# Editing a minibinder against shikimate kinase

The target is shikimate kinase from the Patescibacteria group.

Target sequence: MDKRVLIIGPSGSGKTRISAELRKQEINAVDADLIPRLSGWFNKDGKEVKYPEDADKEFLDNHEFLWNKEILKNYLENQNEIYFFGLSGNVFDVIDLFDKTYFLKVDPEVLAKNLRHALRGNPMGKTDYQLENALKYAEEIEQKAKELGINIIDATDKSPEDIFEKIKQ

Starting binder: MKSKKELFEEYFGTEGMAYDWVMSFASYLTAQKNKADIQELIDSQYEVAQFNGYSPKEAELIVDYAVEIFKEENS

Co-folded model of the target and the binder:
Amino acid sequence: MDKRVLIIGPSGSGKTRISAELRKQEINAVDADLIPRLSGWFNKDGKEVKYPEDADKEFLDNHEFLWNKEILKNYLENQNEIYFFGLSGNVFDVIDLFDKTYFLKVDPEVLAKNLRHALRGNPMGKTDYQLENALKYAEEIEQKAKELGINIIDATDKSPEDIFEKIKQ
Amino acid sequence: MKSKKELFEEYFGTEGMAYDWVMSFASYLTAQKNKADIQELIDSQYEVAQFNGYSPKEAELIVDYAVEIFKEENS
């Protein structure tokens, strides 16, 4: 029986860390961001563009980070059991390629702490603005997940093993 | 003569999202070592880091450290 599990969550929710630790335990866990050519940046005309060295707010406002559905389908065909961690602008359009989908929920205070570590070195005003936008986006994707009936996992201060016990069911 | 670990830690510290990327890249190289062209995969990780918001310098620090870990663990 094939078991294709999608685990989504905002930046700072632990996707990279959790998938890496599970992979070290020889579980077939993958972070979508590691798969060559799966993702790309697209302008409003649907054309793929190269991510600029110094992408700013104006670039990010006018481009979408999308997964190639054909590449994703082909990747999944060769997998009997996989725990696929990721997020993209079209993630909710590909849920049907998976048997189960989970959303990693992290308390906003912990999410903010995690994100501040990722934003180290930014000017304080930009750091606070970037953090506020990231938290707002996290709320938006959580709301969409709930609207679609996607199972929410409390990932606040949970070990990769705790998360795996929930997603392997 | 500073190691890739030392160069990374001087810039990023020892914990945080950048370190999570180091471990993610290193473990992925290990998982793929008998299935894929490792050098092509390493080359793609530099671009992956930049797509996730790291500057070219930061991507170099992250990927170089991950490769160091991979080589030490898979010699």

Every structure and binding outcome here is a computed prediction, and nothing has been measured.

## Helices 2 and 3

Q: How does the starting binder respond to Ser24→Tyr/Leu41→Val?

A: With a plain predicted loss, so the start remains the incumbent, the best design so far. Binder Ser24, in helix 2, hydrogen-bonds to target Arg23 through both backbone and side chain, while binder Leu41, in helix 3, has no consistent partner. The variant cannot be placed reliably on the target. Tyrosine may be too bulky here, but the two edits are not separated.

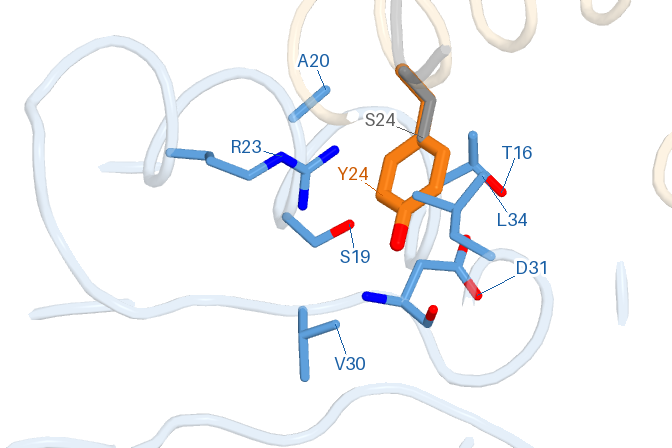
Ser24→Tyr, laid onto the incumbent's pose near target Ala20, Arg23 and Leu34, with the old side chain gray, the new one orange and target residues blue. Throughout, dashed lines are the polar contacts of just the one model drawn; a bond that most other predictions lack is treated as absent in the text.

Q: What does Ser44→Met do in helix 3?

A: Predicted binding is essentially unchanged, and serine stays. Methionine rests against target Pro36, which serine only grazes, and a few contacts shift elsewhere. An added nonpolar contact does not necessarily improve a design.

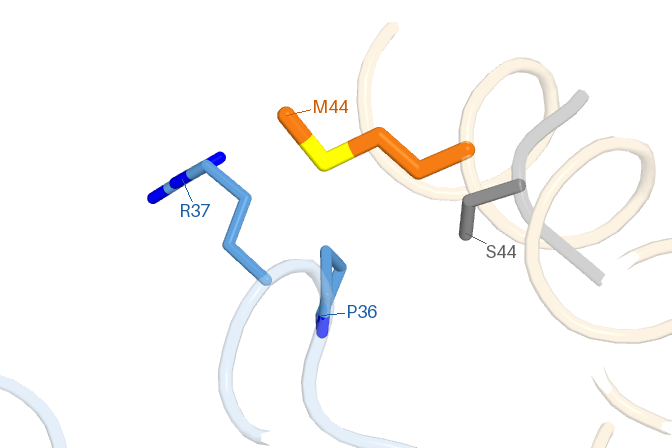
Ser44→Met beside target Pro36 and Arg37.

Q: And Phe51→Asn, farther along that helix?

A: A large predicted gain makes this variant the incumbent. Phenylalanine lies against target Tyr51, whereas asparagine sits on target Trp41 and hydrogen-bonds to it through the binder's backbone. Among other changes, binder Tyr54 gains a hydrogen bond to the backbone of target Gly121. The smaller, polar side chain may let this end of the helix settle more favorably.

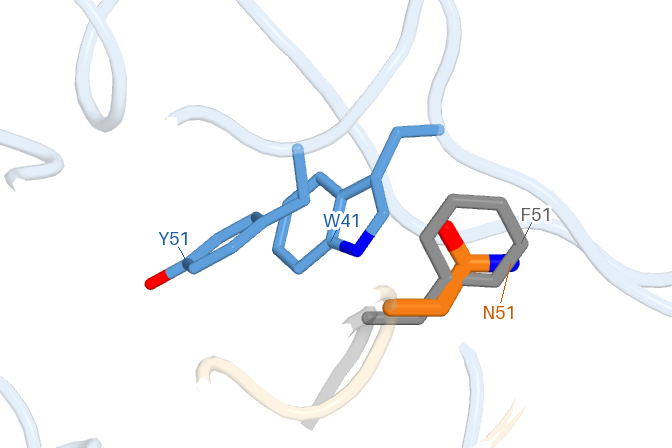
Phe51→Asn with target Trp41 and Tyr51.

Q: What follows from Asp20→Tyr in helix 2?

A: The predicted loss is large, and the edit is dropped. Either side chain lies against target Arg17, but tyrosine removes a negative charge beside that positive residue, a plausible cost. Farther along the helix, binder Tyr28 and Ala31 also lose contact with target Arg23.

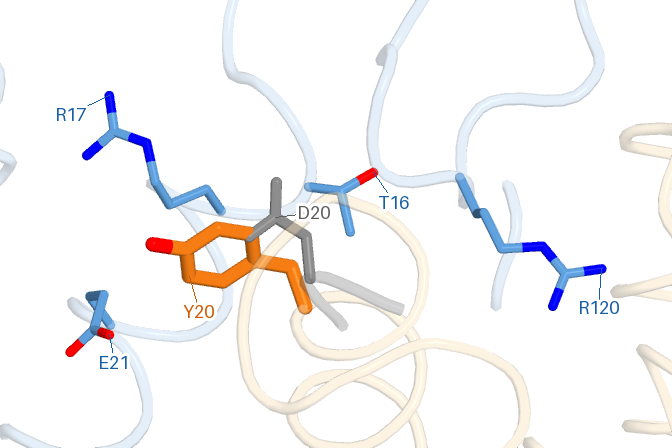
Asp20→Tyr among target Thr16, Arg17, Glu21 and Arg120.

Q: How does Phe25→Tyr/Asn51→Arg compare with the incumbent?

A: It shows a large predicted loss and is set aside. Binder position 25, in helix 2, still meets target Leu34. Arginine keeps the backbone hydrogen bond to target Trp41, adds one to the backbone of target Ser39 and forms a salt bridge with target Glu48. These attractive contacts do not explain the result, and either edit could be responsible.

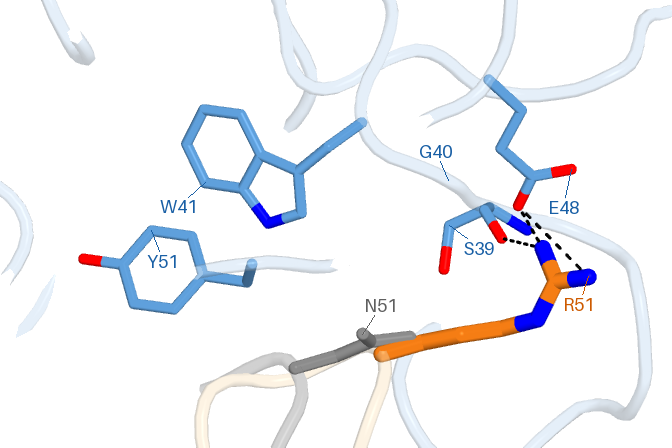
Asn51→Arg with target Ser39, Trp41 and Glu48.

Q: What about Phe25→Tyr/Tyr28→Lys, both in helix 2?

A: The incumbent stays, as this pair brings a large predicted loss. Binder Tyr28 spans target Arg23 and Leu34. Lysine keeps only the leucine, adding a hydrogen bond to its backbone, and may bring an unwelcome positive charge near the arginine. Both variants containing Phe25→Tyr fare poorly, which casts suspicion on the added hydroxyl, though neither isolates it.

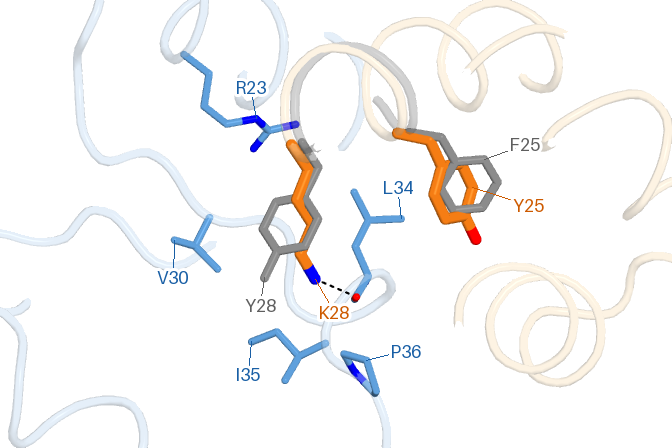
Phe25→Tyr/Tyr28→Lys near target Arg23, Val30 and Leu34.

Q: Where does Asn51→Phe/Ser55→Arg leave the design?

A: At a large predicted loss, so neither edit is kept. Phenylalanine now touches target Ser39, Gly40, Trp41 and Phe65, but the backbone hydrogen bond is gone. In the following loop, binder Ser55 rests on target Glu53, while its replacement only brushes target Gly121. The result agrees with the earlier preference for asparagine, although the loop edit may contribute.

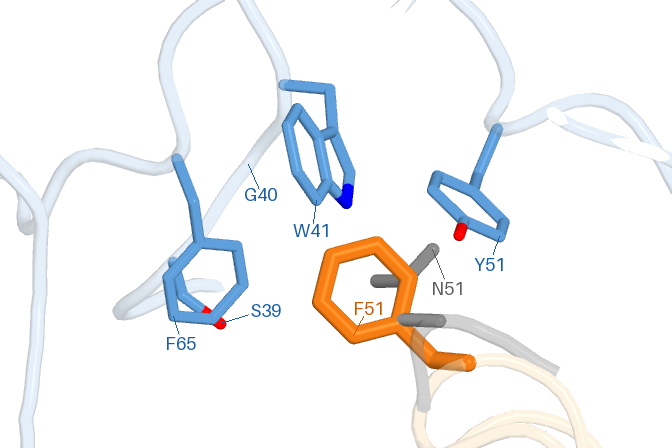
Asn51→Phe among target Ser39, Gly40, Trp41 and Phe65.

## Around the target's Arg17, Arg23 and Asp33

Q: What happens with Asp20→Leu/Leu41→Phe?

A: A large predicted loss rules the pair out. In the incumbent, Asp20 lies against target Arg17 and Leu41 just reaches target Pro36. The variant has no dependable bound arrangement, so its contacts cannot be read. Losing the acid is one possible cause, and added bulk in helix 3 is another.

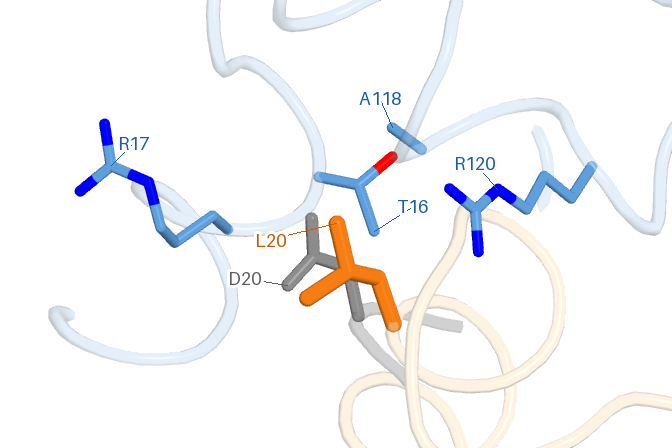
Asp20→Leu with target Thr16, Arg17, Ala118 and Arg120.

Q: How does Ser24→Thr fare?

A: It produces a large predicted loss, and serine is retained. Where serine makes its hydrogen bonds to target Arg23, threonine leaves the whole binder without a convincing placement. It keeps a hydroxyl but adds a methyl branch next to the backbone, which may crowd a close approach or suit the helix less well.

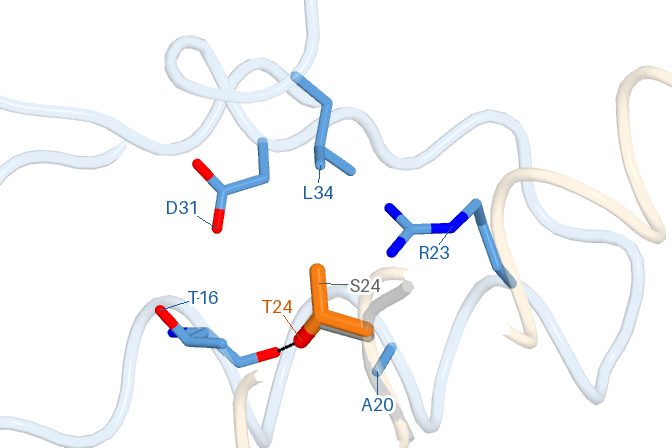
Ser24→Thr near target Ala20, Arg23 and Asp31.

Q: What is the effect of Asn52→Asp/Pro56→His?

A: The variant is discarded with a large predicted loss. Binder Asn52, in helix 3, lightly touches target Asp33, Pro123 and Met124. Aspartate puts a negative charge close to that of target Asp33, suggesting repulsion. In helix 4, His56 turns proline's faint contact with target Glu53 into a hydrogen bond from the binder's backbone, but its separate effect is unknown.

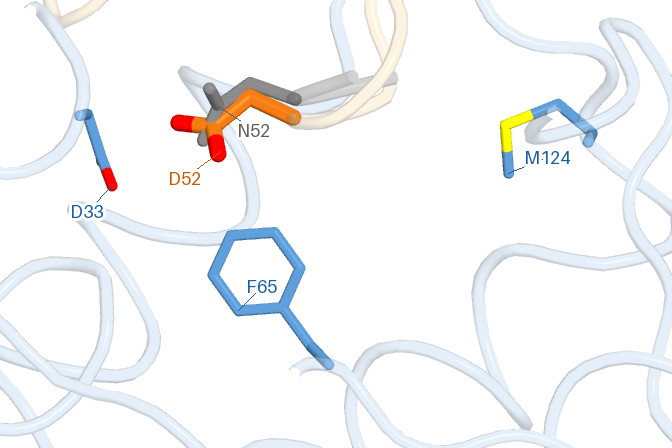
Asn52→Asp with target Asp33, Phe65 and Met124.

Q: What does Asp20→Glu bring?

A: Neither a predicted gain nor a loss, so aspartate stays. Glutamate lies against target Arg17 just as aspartate does. Set beside the tyrosine variant, this suggests that negative charge matters more here than exact side-chain length.

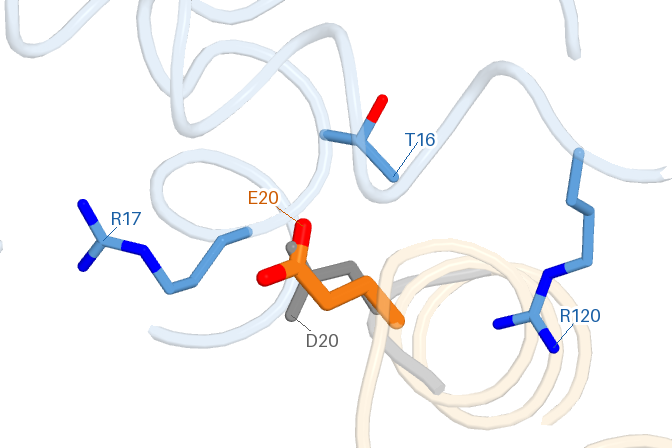
Asp20→Glu beside target Thr16, Arg17 and Arg120.

Q: How does helix 2 take Ser24→Met/Ser27→Trp?

A: The outcome is a large predicted loss, and the incumbent stands. Both binder serines hydrogen-bond to target Arg23, and Ser27 also touches target Lys24. With bulky side chains replacing them, no trustworthy complex emerges. Every variant that enlarges position 24 behaves this way, which points to limited room, although only the threonine edit tests that position alone.

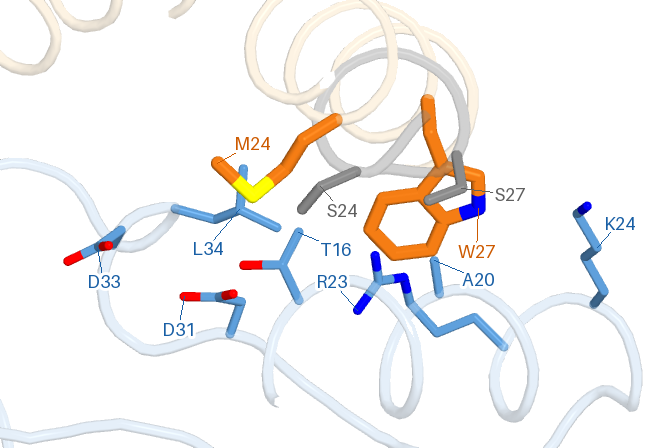
Ser24→Met/Ser27→Trp near target Ala20, Arg23 and Lys24.

Q: What comes of Ala31→Gly/Val48→Ser?

A: The predicted gain is large, and both edits join Asn51 in the new incumbent. In helix 2, glycine gives up alanine's contact with target Arg23. In helix 3, valine merely leans on target Asp33, whereas serine hydrogen-bonds to its backbone. Binder Leu41 and Ser44 now settle on target Pro36, and binder Tyr28 reaches target Val30. A small polar residue at position 48 plausibly improves the fit, but the credit belongs to the pair.

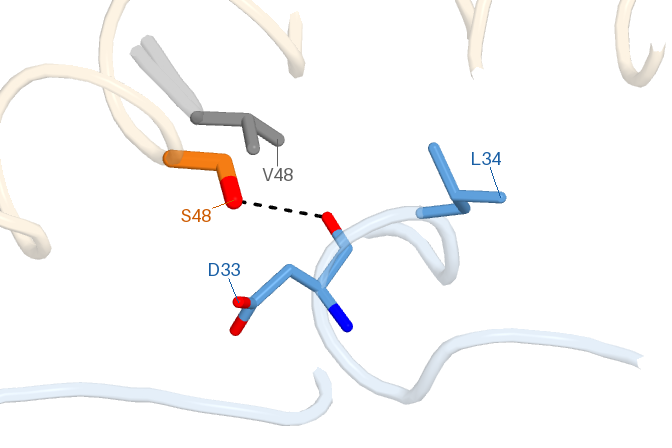
Val48→Ser beside target Asp33 and Leu34.

## The flanks and the binder's loop

Q: Where does Asn52→Ala/Pro56→Lys stand?

A: It gives a plain predicted gain and becomes the incumbent. Binder Asn52 by now hydrogen-bonds to target Asp33, and alanine trades that bond for light contact with target Pro123 and Met124. Lysine has no regular partner, where proline grazes target Glu53. Elsewhere, binder Asp20 gains contact with target Thr16. The contacts offer no clear explanation, and neither edit is tested alone.

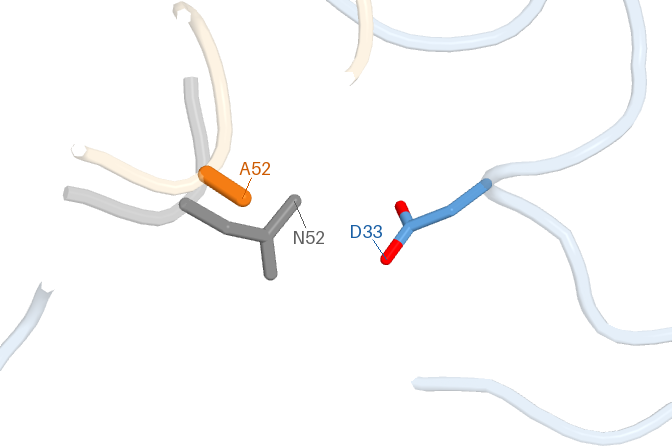
Asn52→Ala next to target Asp33.

Q: What does Asp20→Leu do on its own?

A: It causes a large predicted loss and is not carried forward. In this incumbent, aspartate lies against target Thr16 and Arg17 and forms a salt bridge with target Arg120. Leucine only skims the first two and cannot make the bridge. The salt bridge from binder Glu58 to target Lys126 also disappears. A need for negative charge fits all the replacements tried at position 20.

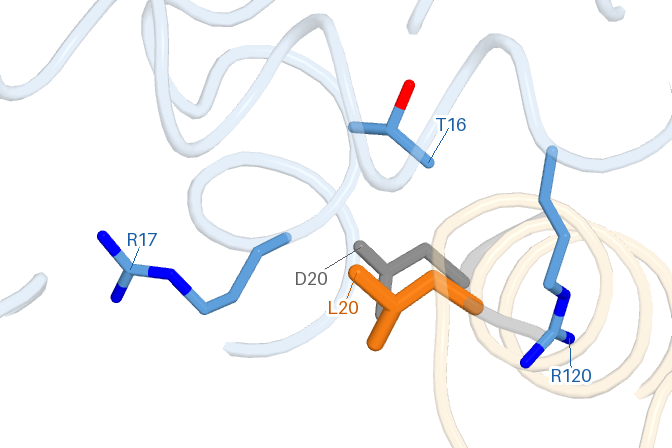
Asp20→Leu among target Thr16, Arg17 and Arg120.

Q: How does Gln45→Thr/Tyr54→Val turn out?

A: A large predicted loss leaves the incumbent in place. Binder Gln45, in helix 3, hydrogen-bonds to the backbone of target Asp33 and touches target Leu34. Binder Tyr54, in the loop, bonds to the backbone of target Gly121 and rests on target Pro123. The variant's position on the target is uncertain. Threonine probably lacks glutamine's reach, and valine has neither ring nor hydroxyl, so either edit could matter.

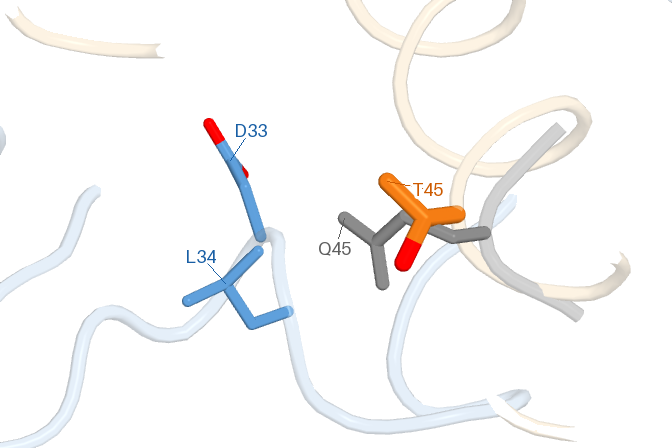
Gln45→Thr with target Asp33 and Leu34.

## The interface as a whole

The best design carries Ala31→Gly/Val48→Ser/Phe51→Asn/Asn52→Ala/Pro56→Lys. It shows a large predicted gain over the start, with a confidently modelled interface.

Final binder: MKSKKELFEEYFGTEGMAYDWVMSFASYLTGQKNKADIQELIDSQYESAQNAGYSKKEAELIVDYAVEIFKEENS

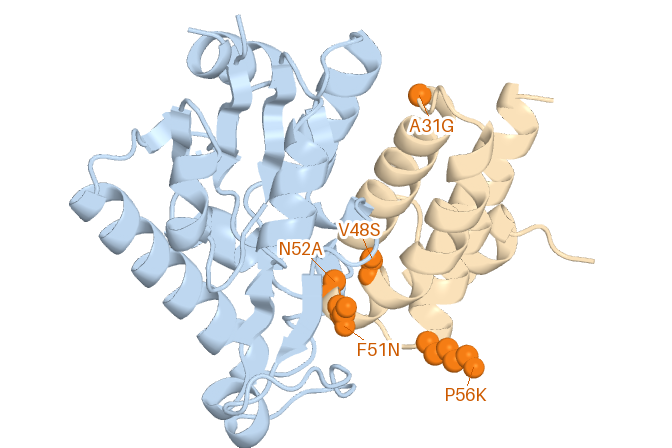
The whole final complex, with the target pale blue, the binder pale orange and the side chains that differ from the start as orange spheres.

On the binder's helix 2, the predictions favor an acid at position 20, beside target Arg17 and Arg120, and serine at 24, bonding to target Arg23 along with binder Ser27. The binder's aromatic Trp21, Phe25 and Tyr28 cover the patch formed by target Val30, Asp33 and Leu34, though their individual contributions are untested.

On helix 3, they favor asparagine over phenylalanine at 51, against target Trp41. The best design also reaches the target's backbone with hydrogen bonds from binder Gln45, Ser48 and the loop's Tyr54. Ser48 is supported only together with Gly31, and Ala52 only together with Lys56.

The predictions argue against enlarging binder position 24 or putting a hydrophobic or aromatic residue at 20. Less certainly, because the edits come in pairs, they disfavor tyrosine at 25, lysine at 28, an acid at 52 and shorter side chains at 45 and 54. Matching size and charge to each site appears to matter more on this target than accumulating contacts.